# Substitutions at a nanobody interface

The target was the No apical meristem-associated C-terminal domain-containing protein from *Dorcoceras hygrometricum*, possibly a single domain of it.

Target sequence: MKEGHRDLLNVLQQGSTDLQQNYDIRMLELQNEKKKLEIQQQKIALATLQEENKILYIDLNTIGEPEVRDMVRKERAKILQKRNAARDQQEHETFGNYFGDLGGSGSNLGDY

Starting nanobody, numbered sequentially: EVQLVESGGGLVQAGGSLRLSCVASGIDNPLYFAAWYRQPPGNERDWVATIFGESTYEADSVKGRFTVSRDNAKNTLYLQMNSLEPEDTATYYCWDYFNRIWGQGTLVTVSS

Predicted starting complex, target first:
């Protein structure tokens, strides 16, 4: 049936275009799910910092047991160690970017 | 309304086990910094165990026998009590350090 004949090349080209479009849509969906996960992780990280701040600012005088006060001090030390390690890593990366290893003098980073 | 409700108390033979629960309602992120206390008959309220974020601490008198834990999805604090002794007889109370609220207590009686 000559009027119903379709060029085989046109059918193959349309099929290739459809596959690429389906791939592109699926890649966008994956990127969206990845971004949603990253946002959830940022919300969890913010909530963690807020809870840590409650610990750092609790008035130890409101705690009657010396053992519990010592536990608060221990937990504060863990939080501060974690934050100091993150700050030290950030300073190392900053010095590496600006100075390479030659600039490891610990000079002031300015009004940072 | 903010509430802590303890349950799981009862009569148990020496050497036995019980698991206490404390369910929090009416507050966001409850029991992050929370404790179990106990009041033996005719005595003052004594500290038993504290949970602080993911860290747990137990009084020396119960260490190795009692374990505190939390289920954030259920807003519930647990006290697993093993190898119970008659000296463990008391009313057990749940305490939230940030919200400064007590539960009403659950009675544990350990018979010899």
């Amino acid at each position: 049936m000559k009027e119903g004949h379709r060029d085989l090349l046109n059918v193959l080209q349309q099929g290739s275009t459809d596959l690429q479009q389906n791939y592109d849509i699926r890649m966008l969906e994956l990127q969206n799910e990845k971004k949603k996960l990253e946002i959830q992780q940022q919300k969890i990280a913010l909530a963690t910092l807020q809870e840590e701040n409650k610990i750092l600012y609790i008035d130890l005088n409101t705690i009657g047991e010396p053992e519990v006060r010592d536990m608060v001090r221990k937990e504060r030390a863990k939080i501060l160690q974690k934050r100091n390690a993150a700050r030290d890593q950030q300073e190392h990366e900053t010095f590496g970017n600006y100075f390479g290893d030659l600039g490891g003098s610990g000079s002031n980073l300015g009004d940072y | 309304e903010v509430q802590l409700v303890e349950s799981g108390g009862g009569l148990v033979q020496a050497g036995g086990s019980l698991r206490l629960s404390c369910v929090a309602s009416g507050i966001d992120n409850p029991l992050y910094f929370a404790a179990w206390y106990r009041q033996p008959p005719g005595n003052e309220r004594d500290w038993v165990a504290t949970i602080f974020g993911e860290s747990t601490y137990e009084a020396d008198s119960v260490k190795g026998r009692f374990t505190v834990s939390r289920d954030n999805a259920k807003n519930t604090l647990y006290l697993q009590m093993n190898s119970l002794e008659p000296e463990d007889t008391a009313t057990y109370y749940c305490w939230d350090y940030f919200n400064r609220i007590w539960g009403q207590g659950t009675l544990v009686t350990v018979s010899s």

All structures and effects of sequence changes were inferred from computed models, and none was measured.

## 1. Positions 50 and 52

Threonine 50 went to serine and phenylalanine 52 to tryptophan, both in CDR2. According to the prediction, this variant bound worse than the starting design, which remained the running best.

Thr50 had rested against target Met71, and Phe52 against target Ile55, Val72 and Glu75. The variant could not be placed reliably, so a lost methyl group or an oversized ring was only a possible cause.

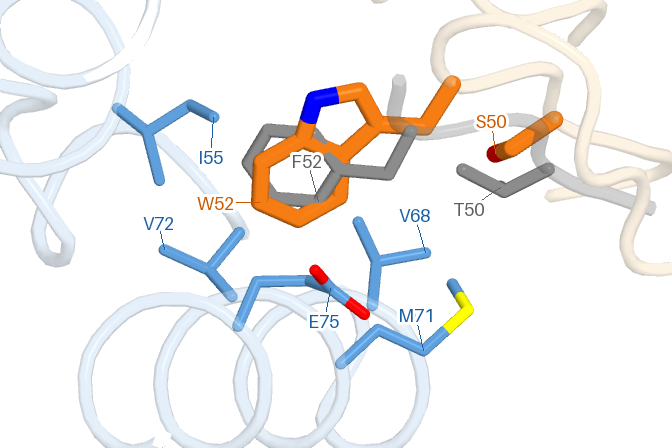
Phe52 to tryptophan and Thr50 to serine near target Ile55, Met71 and Val72, with old side chains gray, new ones orange and target residues blue. Only one of the repeated predictions is pictured each time, with dashes for its possible hydrogen bonds; some don't hold up in repeat predictions, and the text doesn't count them.

## 2. Positions 30 and 57

Proline 30 in CDR1 went to phenylalanine and tyrosine 57 in CDR2 to valine. The pair was predicted to be strongly affinity-enhancing and became the running best.

Tyr57 had touched target Met71 and hydrogen-bonded to target Glu75, whereas Val57 lay against target Glu67 and Met71. Binder Phe52 gained target Ile58, while binder Asn29 and Ser55 each lost a hydrogen bond. Neither residue at position 30 made steady contact. Closer nonpolar packing may have outweighed the lost bonds, but neither substitution could be credited alone.

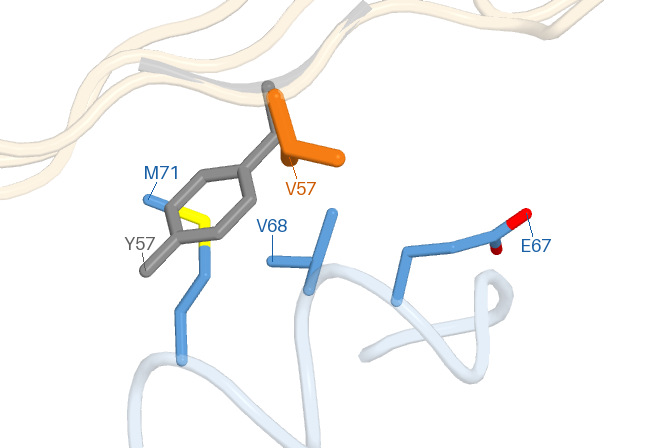
Tyr57 to valine near target Glu67, Val68 and Met71, with the old binder superimposed on the new pose.

## 3. Positions 33, 57 and 97

Phenylalanine 33 in CDR1 and valine 57 went to tryptophan, and tyrosine 97 in CDR3 to asparagine. In the model, these substitutions seemed to hurt binding badly, and they were dropped.

Phe33 had fitted against target Ile58, Ile63, Val68 and Val72, with Tyr97 sharing Ile63 and Val68. No dependable pose emerged. Two bulky indole rings may have crowded the interface, while asparagine offered little to that hydrophobic patch.

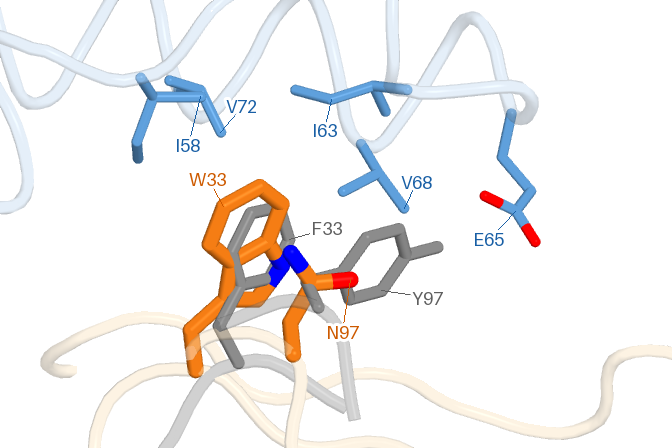
Phe33 to tryptophan and Tyr97 to asparagine near target Ile58, Ile63, Val68 and Val72.

## 4. Positions 55 and 57

Serine 55 in CDR2 went to methionine and valine 57 to asparagine. Modelled in complex with the target, the variant was seemingly no different as a binder, so the running best stood.

Met55 packed against target Met71, which serine had only grazed. Asn57 kept Met71 but lost target Glu67. Small gains and losses may have cancelled.

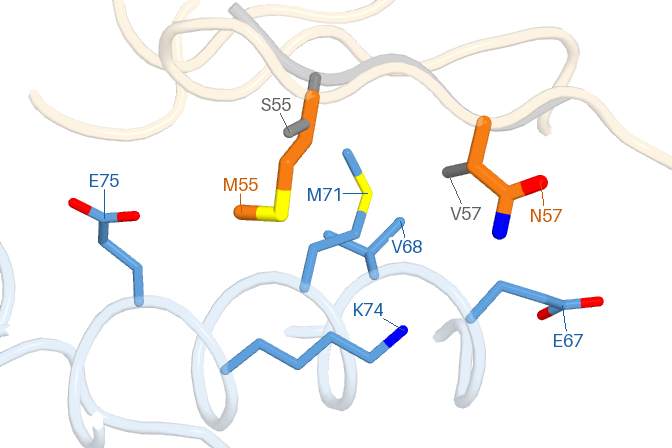
Val57 to asparagine and Ser55 to methionine near target Glu67, Met71 and Glu75.

## 5. Positions 52 and 98

Phenylalanine 52 went to tyrosine and phenylalanine 98 in CDR3 to lysine. With these substitutions, the binder was predicted to hold the target less tightly, and neither was kept.

Tyr52 added a hydrogen bond to the backbone of target Ile55 but lost target Ile58. Phe98 had covered target Lys54 and Ile58, whereas Lys98 brought a positive charge close to Lys54. Repulsion and lost packing plausibly cost more than new hydrogen bonding repaid.

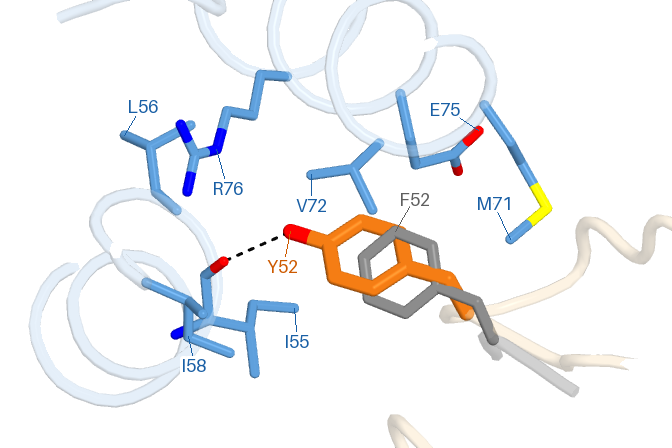
Phe52 to tyrosine among target Ile55, Ile58, Met71, Val72 and Glu75.

## 6. Positions 29, 50 and 55

Asparagine 29 in CDR1 and serine 55 went to tyrosine, and threonine 50 to methionine. According to the prediction, the variant bound far worse than the running best, and it was discarded.

Thr50 had sat against target Val68, while the other two residues had contributed little contact. All three replacements were larger and may have obstructed the approach, though the pose was too uncertain to show this.

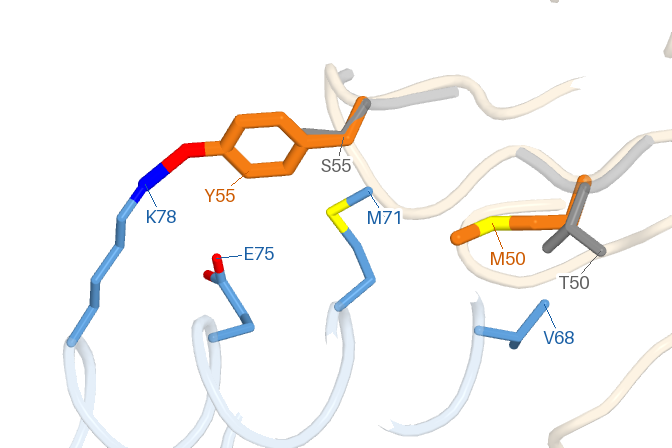
Thr50 to methionine and Ser55 to tyrosine near target Val68, Met71, Glu75 and Lys78.

## 7. Positions 52, 98 and 99

Phenylalanines 52 and 98 went to leucine, and asparagine 99 in CDR3 to arginine. The set was predicted to enhance affinity and became the running best.

Leu52 retained target Ile55, Met71, Val72 and Glu75, losing Ile58. Leu98 kept target Lys54 and exchanged Ile58 for Ile55. Arg99 formed a salt bridge with target Glu51 where asparagine had made no steady contact, although it also approached the positive Lys54.

Binder Tyr32 gained a hydrogen bond to target Glu75, Phe33 reached target Ile55, and Thr50 reached target Met71. The smaller leucines may have let their neighbours settle closer.

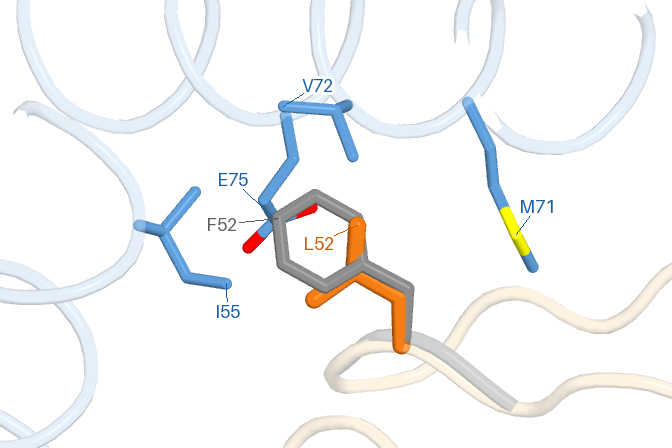
Phe52 to leucine among target Ile55, Met71, Val72 and Glu75, with the old binder superimposed on the new pose.

## 8. Positions 32 and 33

Tyrosine 32 in CDR1 went to phenylalanine and phenylalanine 33 to alanine. The pair seemed very harmful to predicted binding and was rejected.

Phe32 kept target Ile55 but lost the contact with Glu51 and, lacking a hydroxyl, the hydrogen bond to Glu75. Ala33 lost the whole hydrophobic patch of target Ile55, Ile58, Ile63, Val68 and Val72. Removing that central ring was probably the larger cost, although it was not tested alone.

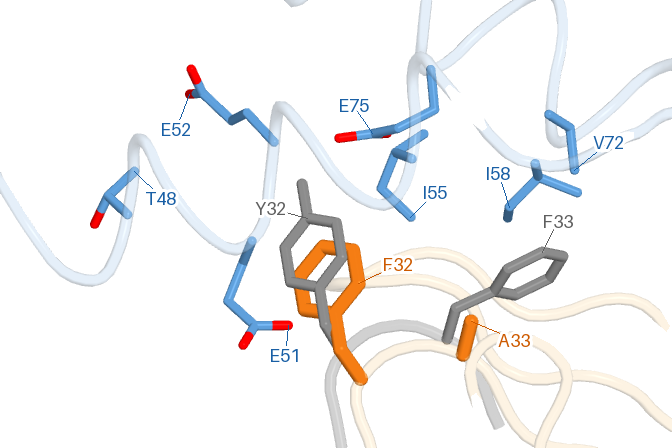
Tyr32 to phenylalanine and Phe33 to alanine near target Glu51, Ile55, Ile58, Val72 and Glu75.

## 9. Positions 30 and 50

Phenylalanine 30 went to tyrosine and threonine 50 to lysine. Modelled with the target, the variant was seemingly a much weaker binder, and the running best was retained.

Phe30 had only brushed target Thr48 and Glu51, but Thr50 had nestled against target Val68 and Met71. The variant had no trustworthy pose. A long, charged lysine would be expected to fit poorly in that nonpolar spot.

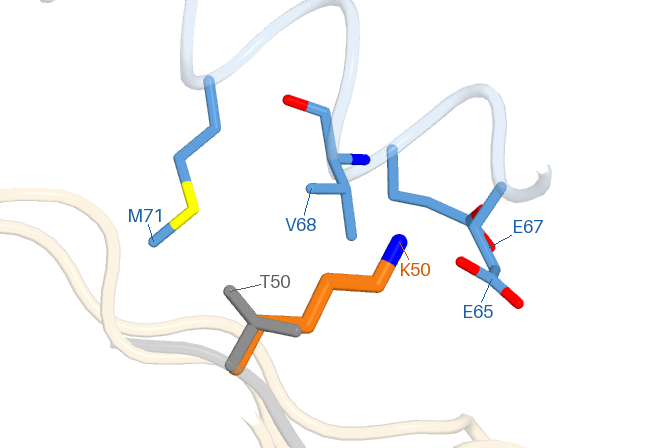
Thr50 to lysine near target Val68 and Met71, with the variant superimposed on the earlier design's pose.

## 10. Positions 32, 98 and 99

Tyrosine 32 and arginine 99 went to leucine, and leucine 98 to isoleucine. With these substitutions, the modelled binder appeared to bind about as tightly, and the running best stayed.

Leu32 kept target Glu51 and Ile55 without the hydrogen bond to Glu75. Ile98 touched only target Lys54, and Leu99 lost both the salt bridge and the repulsion. These polar interactions thus appeared dispensable, which strengthened the suspicion of Ala33 in variant 8.

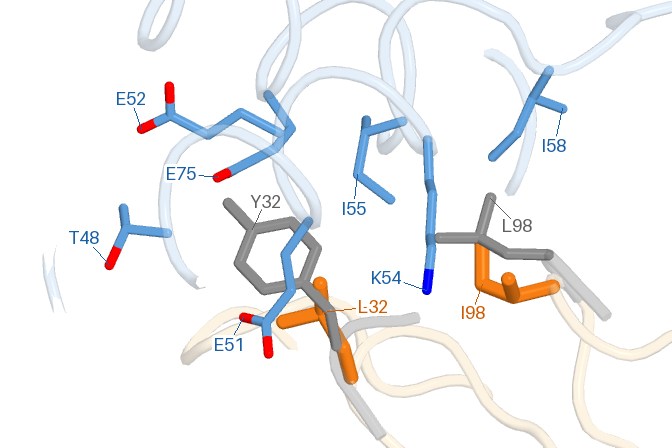
Tyr32 to leucine and Leu98 to isoleucine near target Glu51, Lys54, Ile55 and Glu75.

## 11. Positions 33 and 52

Phenylalanine 33 went to aspartate and leucine 52 to proline. According to the prediction, the variant bound far worse than the running best, and it was set aside.

Both original residues had packed broadly, sharing target Ile55 and Val72. No convincing complex was obtained. Aspartate would put a charge against a hydrophobic surface, and proline could distort CDR2.

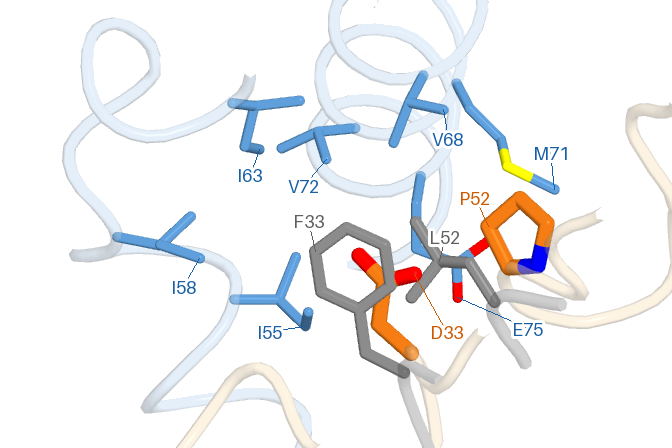
Phe33 to aspartate and Leu52 to proline near target Ile55, Ile58, Met71 and Val72, with the variant superimposed on the earlier design's pose.

## 12. Positions 98 and 100

Leucine 98 went to valine and arginine 100 to tyrosine, both in CDR3. The pair was predicted to be roughly affinity-neutral and was not adopted.

Val98 kept target Lys54 but lost Ile55. Arg100 had skimmed target Thr62, and Tyr100 skimmed Thr62 and Ile58. Position 98 apparently tolerated a shorter aliphatic side chain, while position 100 stayed peripheral.

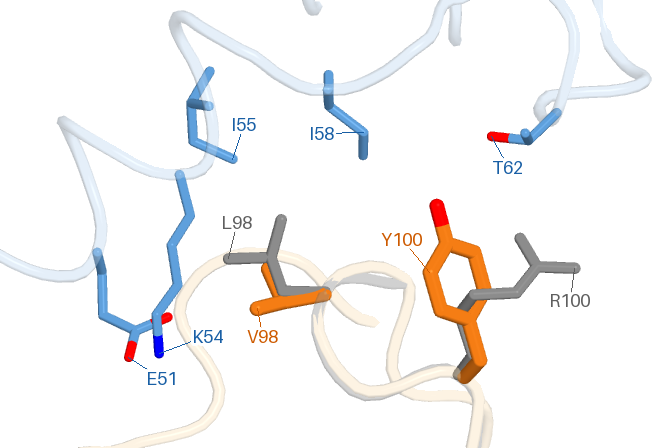
Leu98 to valine and Arg100 to tyrosine near target Lys54, Ile55, Ile58 and Thr62.

## 13. Positions 52 and 98

Leucine 52 and leucine 98 went back to phenylalanine. The reversal seemed to hurt binding in the model, so the leucines stayed.

Phe52 touched the same target residues as leucine, and Phe98 traded target Ile55 for Ile58. However, the contacts that binder Tyr32, Phe33 and Thr50 had gained in variant 7 disappeared. Because Arg99 remained, this comparison supported the leucines as a pair, probably through the fit they allowed their neighbours.

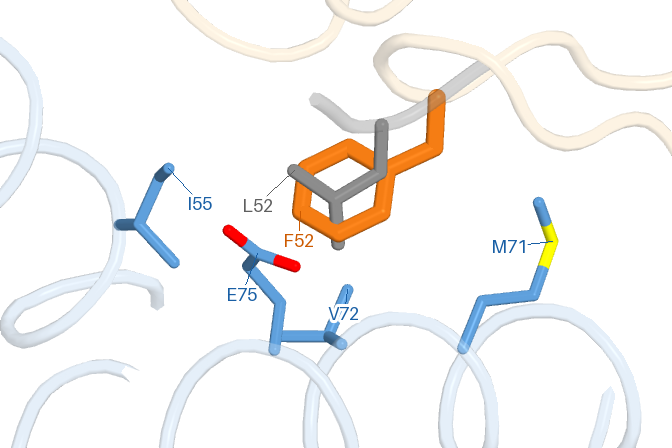
Leu52 to phenylalanine among target Ile55, Met71, Val72 and Glu75.

## 14. Positions 55 and 97

Serine 55 went to leucine and tyrosine 97 to aspartate. The modelled variant was seemingly a weaker binder and was not carried forward.

Leu55, like serine, made only glancing contacts around target Met71. Asp97 gave up tyrosine's packing against target Val68, and binder Leu98 lost target Ile55. A negative charge may also have been unwelcome near target Glu65 and Glu67.

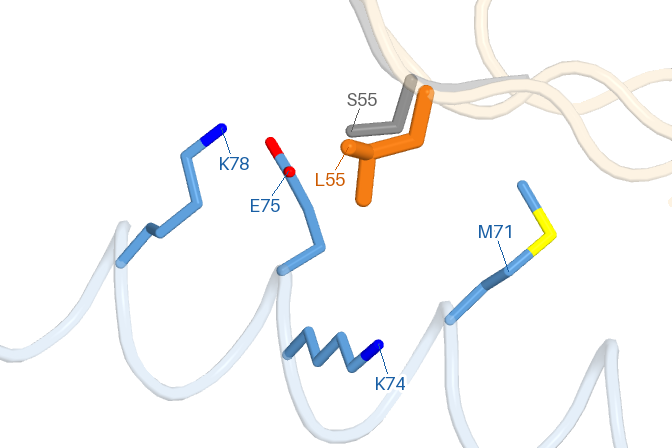
Ser55 to leucine near target Met71, Lys74, Glu75 and Lys78.

## 15. Positions 30, 32 and 55

Phenylalanine 30 went to lysine, tyrosine 32 to asparagine and serine 55 to leucine. With all three, the binder was predicted to bind about as tightly, leaving the running best unchanged.

Lys30 lost phenylalanine's faint contacts, Asn32 retained only a light touch on target Ile55, and binder Arg99 lost its salt bridge. In possible compensation, Leu55 packed against target Met71, and binder Asp28 paired with target Lys54, though close to the negative Glu51. Tolerance of Leu55 here pointed towards Asp97 as the problem in variant 14.

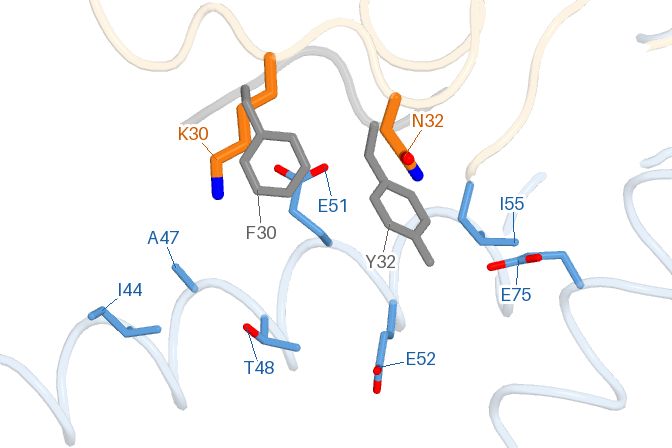
Tyr32 to asparagine and Phe30 to lysine near target Thr48, Glu51, Ile55 and Glu75.

## 16. Positions 57, 97 and 100

Valine 57 went to isoleucine, tyrosine 97 to asparagine and arginine 100 to phenylalanine. According to the prediction, the variant bound much like the running best, which was kept.

Ile57 added target Glu67 to valine's contact with Met71, and Phe100 settled against target Thr62. Asn97 lost target Val68 and only grazed Ile58. The gains may have offset that loss, or neutral asparagine may simply have been easier to accommodate than aspartate.

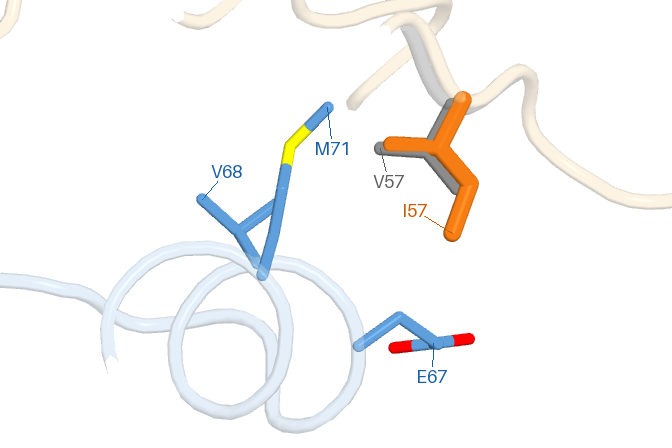
Val57 to isoleucine near target Glu67, Val68 and Met71.

## 17. Positions 29 and 34

Asparagine 29 went to glycine and alanine 34 to leucine, both in CDR1. The pair was predicted to be affinity-enhancing and became the running best.

By this stage Asn29 had been touching target Ala47 and hydrogen-bonding to target Glu51, whereas Gly29 hardly met Glu51. Neither residue at position 34 made steady contact. However, binder Phe30 now packed against target Glu51, and Tyr32 against target Glu52 and Glu75. Glycine's flexibility or leucine's packing within the nanobody may have repositioned the loop.

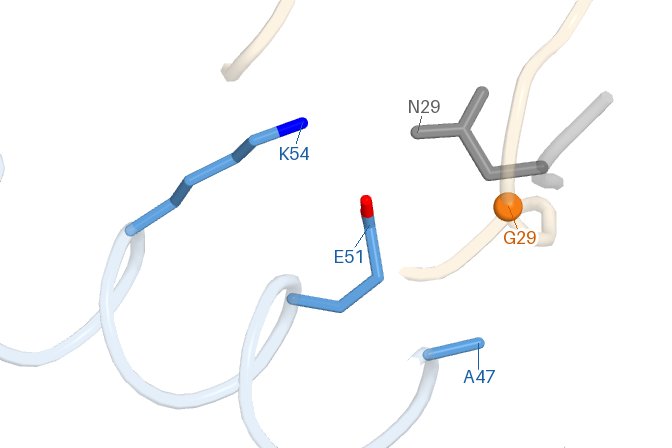
Asn29 to glycine near target Ala47, Glu51 and Lys54.

## 18. Positions 52 and 100

Leucine 52 went to glutamine and arginine 100 to tyrosine. These substitutions seemed to hurt predicted binding and were not kept.

Gln52 hydrogen-bonded to the backbone of target Met71 but lost Val72, and binder Tyr32 and Thr50 also lost packing. Tyr100 remained marginal, brushing target Ile58. Since it had been tolerated in variant 12, the likelier cause was a polar amide in leucine's largely hydrophobic site.

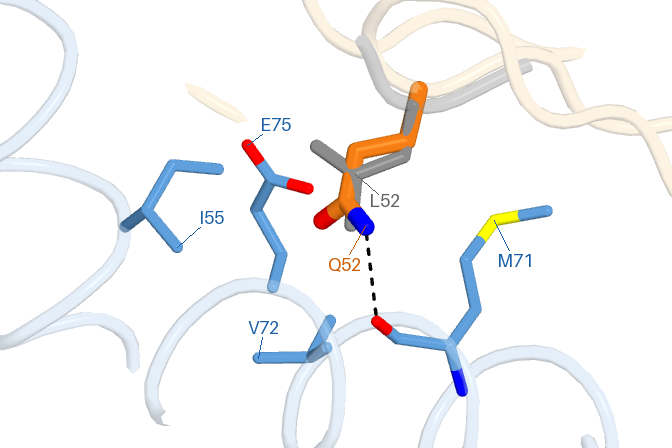
Leu52 to glutamine among target Ile55, Met71, Val72 and Glu75.

## The resulting design

Variant 17 was the overall best, carrying Gly29, Phe30, Leu34, Leu52, Val57, Leu98 and Arg99. It was predicted to bind far better than the starting design, with moderate confidence in the interface.

Final sequence: EVQLVESGGGLVQAGGSLRLSCVASGIDGFLYFLAWYRQPPGNERDWVATILGESTVEADSVKGRFTVSRDNAKNTLYLQMNSLEPEDTATYYCWDYLRRIWGQGTLVTVSS

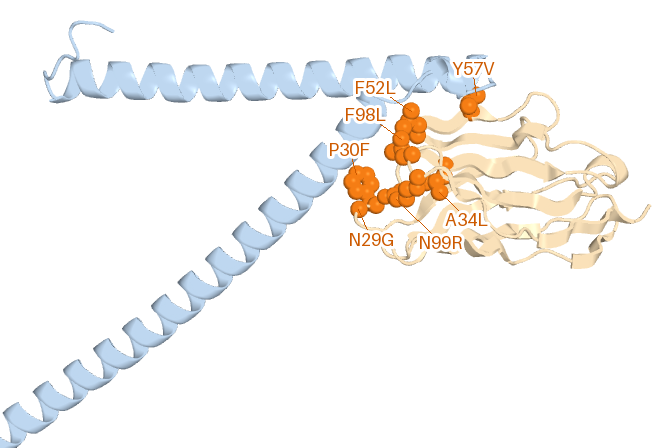
The final complex, with the target pale blue, the binder pale orange and side chains that differ from the start as orange spheres.

## What the target wanted from a binder

The predictions favored close nonpolar packing on target Ile55, Ile58, Ile63, Val68, Met71 and Val72. On the binder, this meant phenylalanine at 33, leucine at 52 and the small threonine at 50. Every variant that altered 33 or 50 fared worse, although always alongside other substitutions. Framework Tyr37 and Trp47, never varied, added a hydrogen bond to target Glu65 and packing around Glu67 and Val68.

Aliphatic side chains suited binder position 98, beside target Lys54, and a compact residue suited 57, beside target Met71. Gly29 with Leu34 was favored as a pair. Binder positions 30, 32, 55, 99 and 100 accepted varied chemistry in at least some combinations, and the hydrogen bond from Tyr32 and salt bridge from Arg99 appeared optional.

The predictions disfavored variants with extra bulk or charge at binder positions 33 and 50, rings or polar groups at 52, aspartate at 97, or lysine at 98 facing target Lys54. They did not reward new hydrogen bonds that came at the expense of central hydrophobic packing.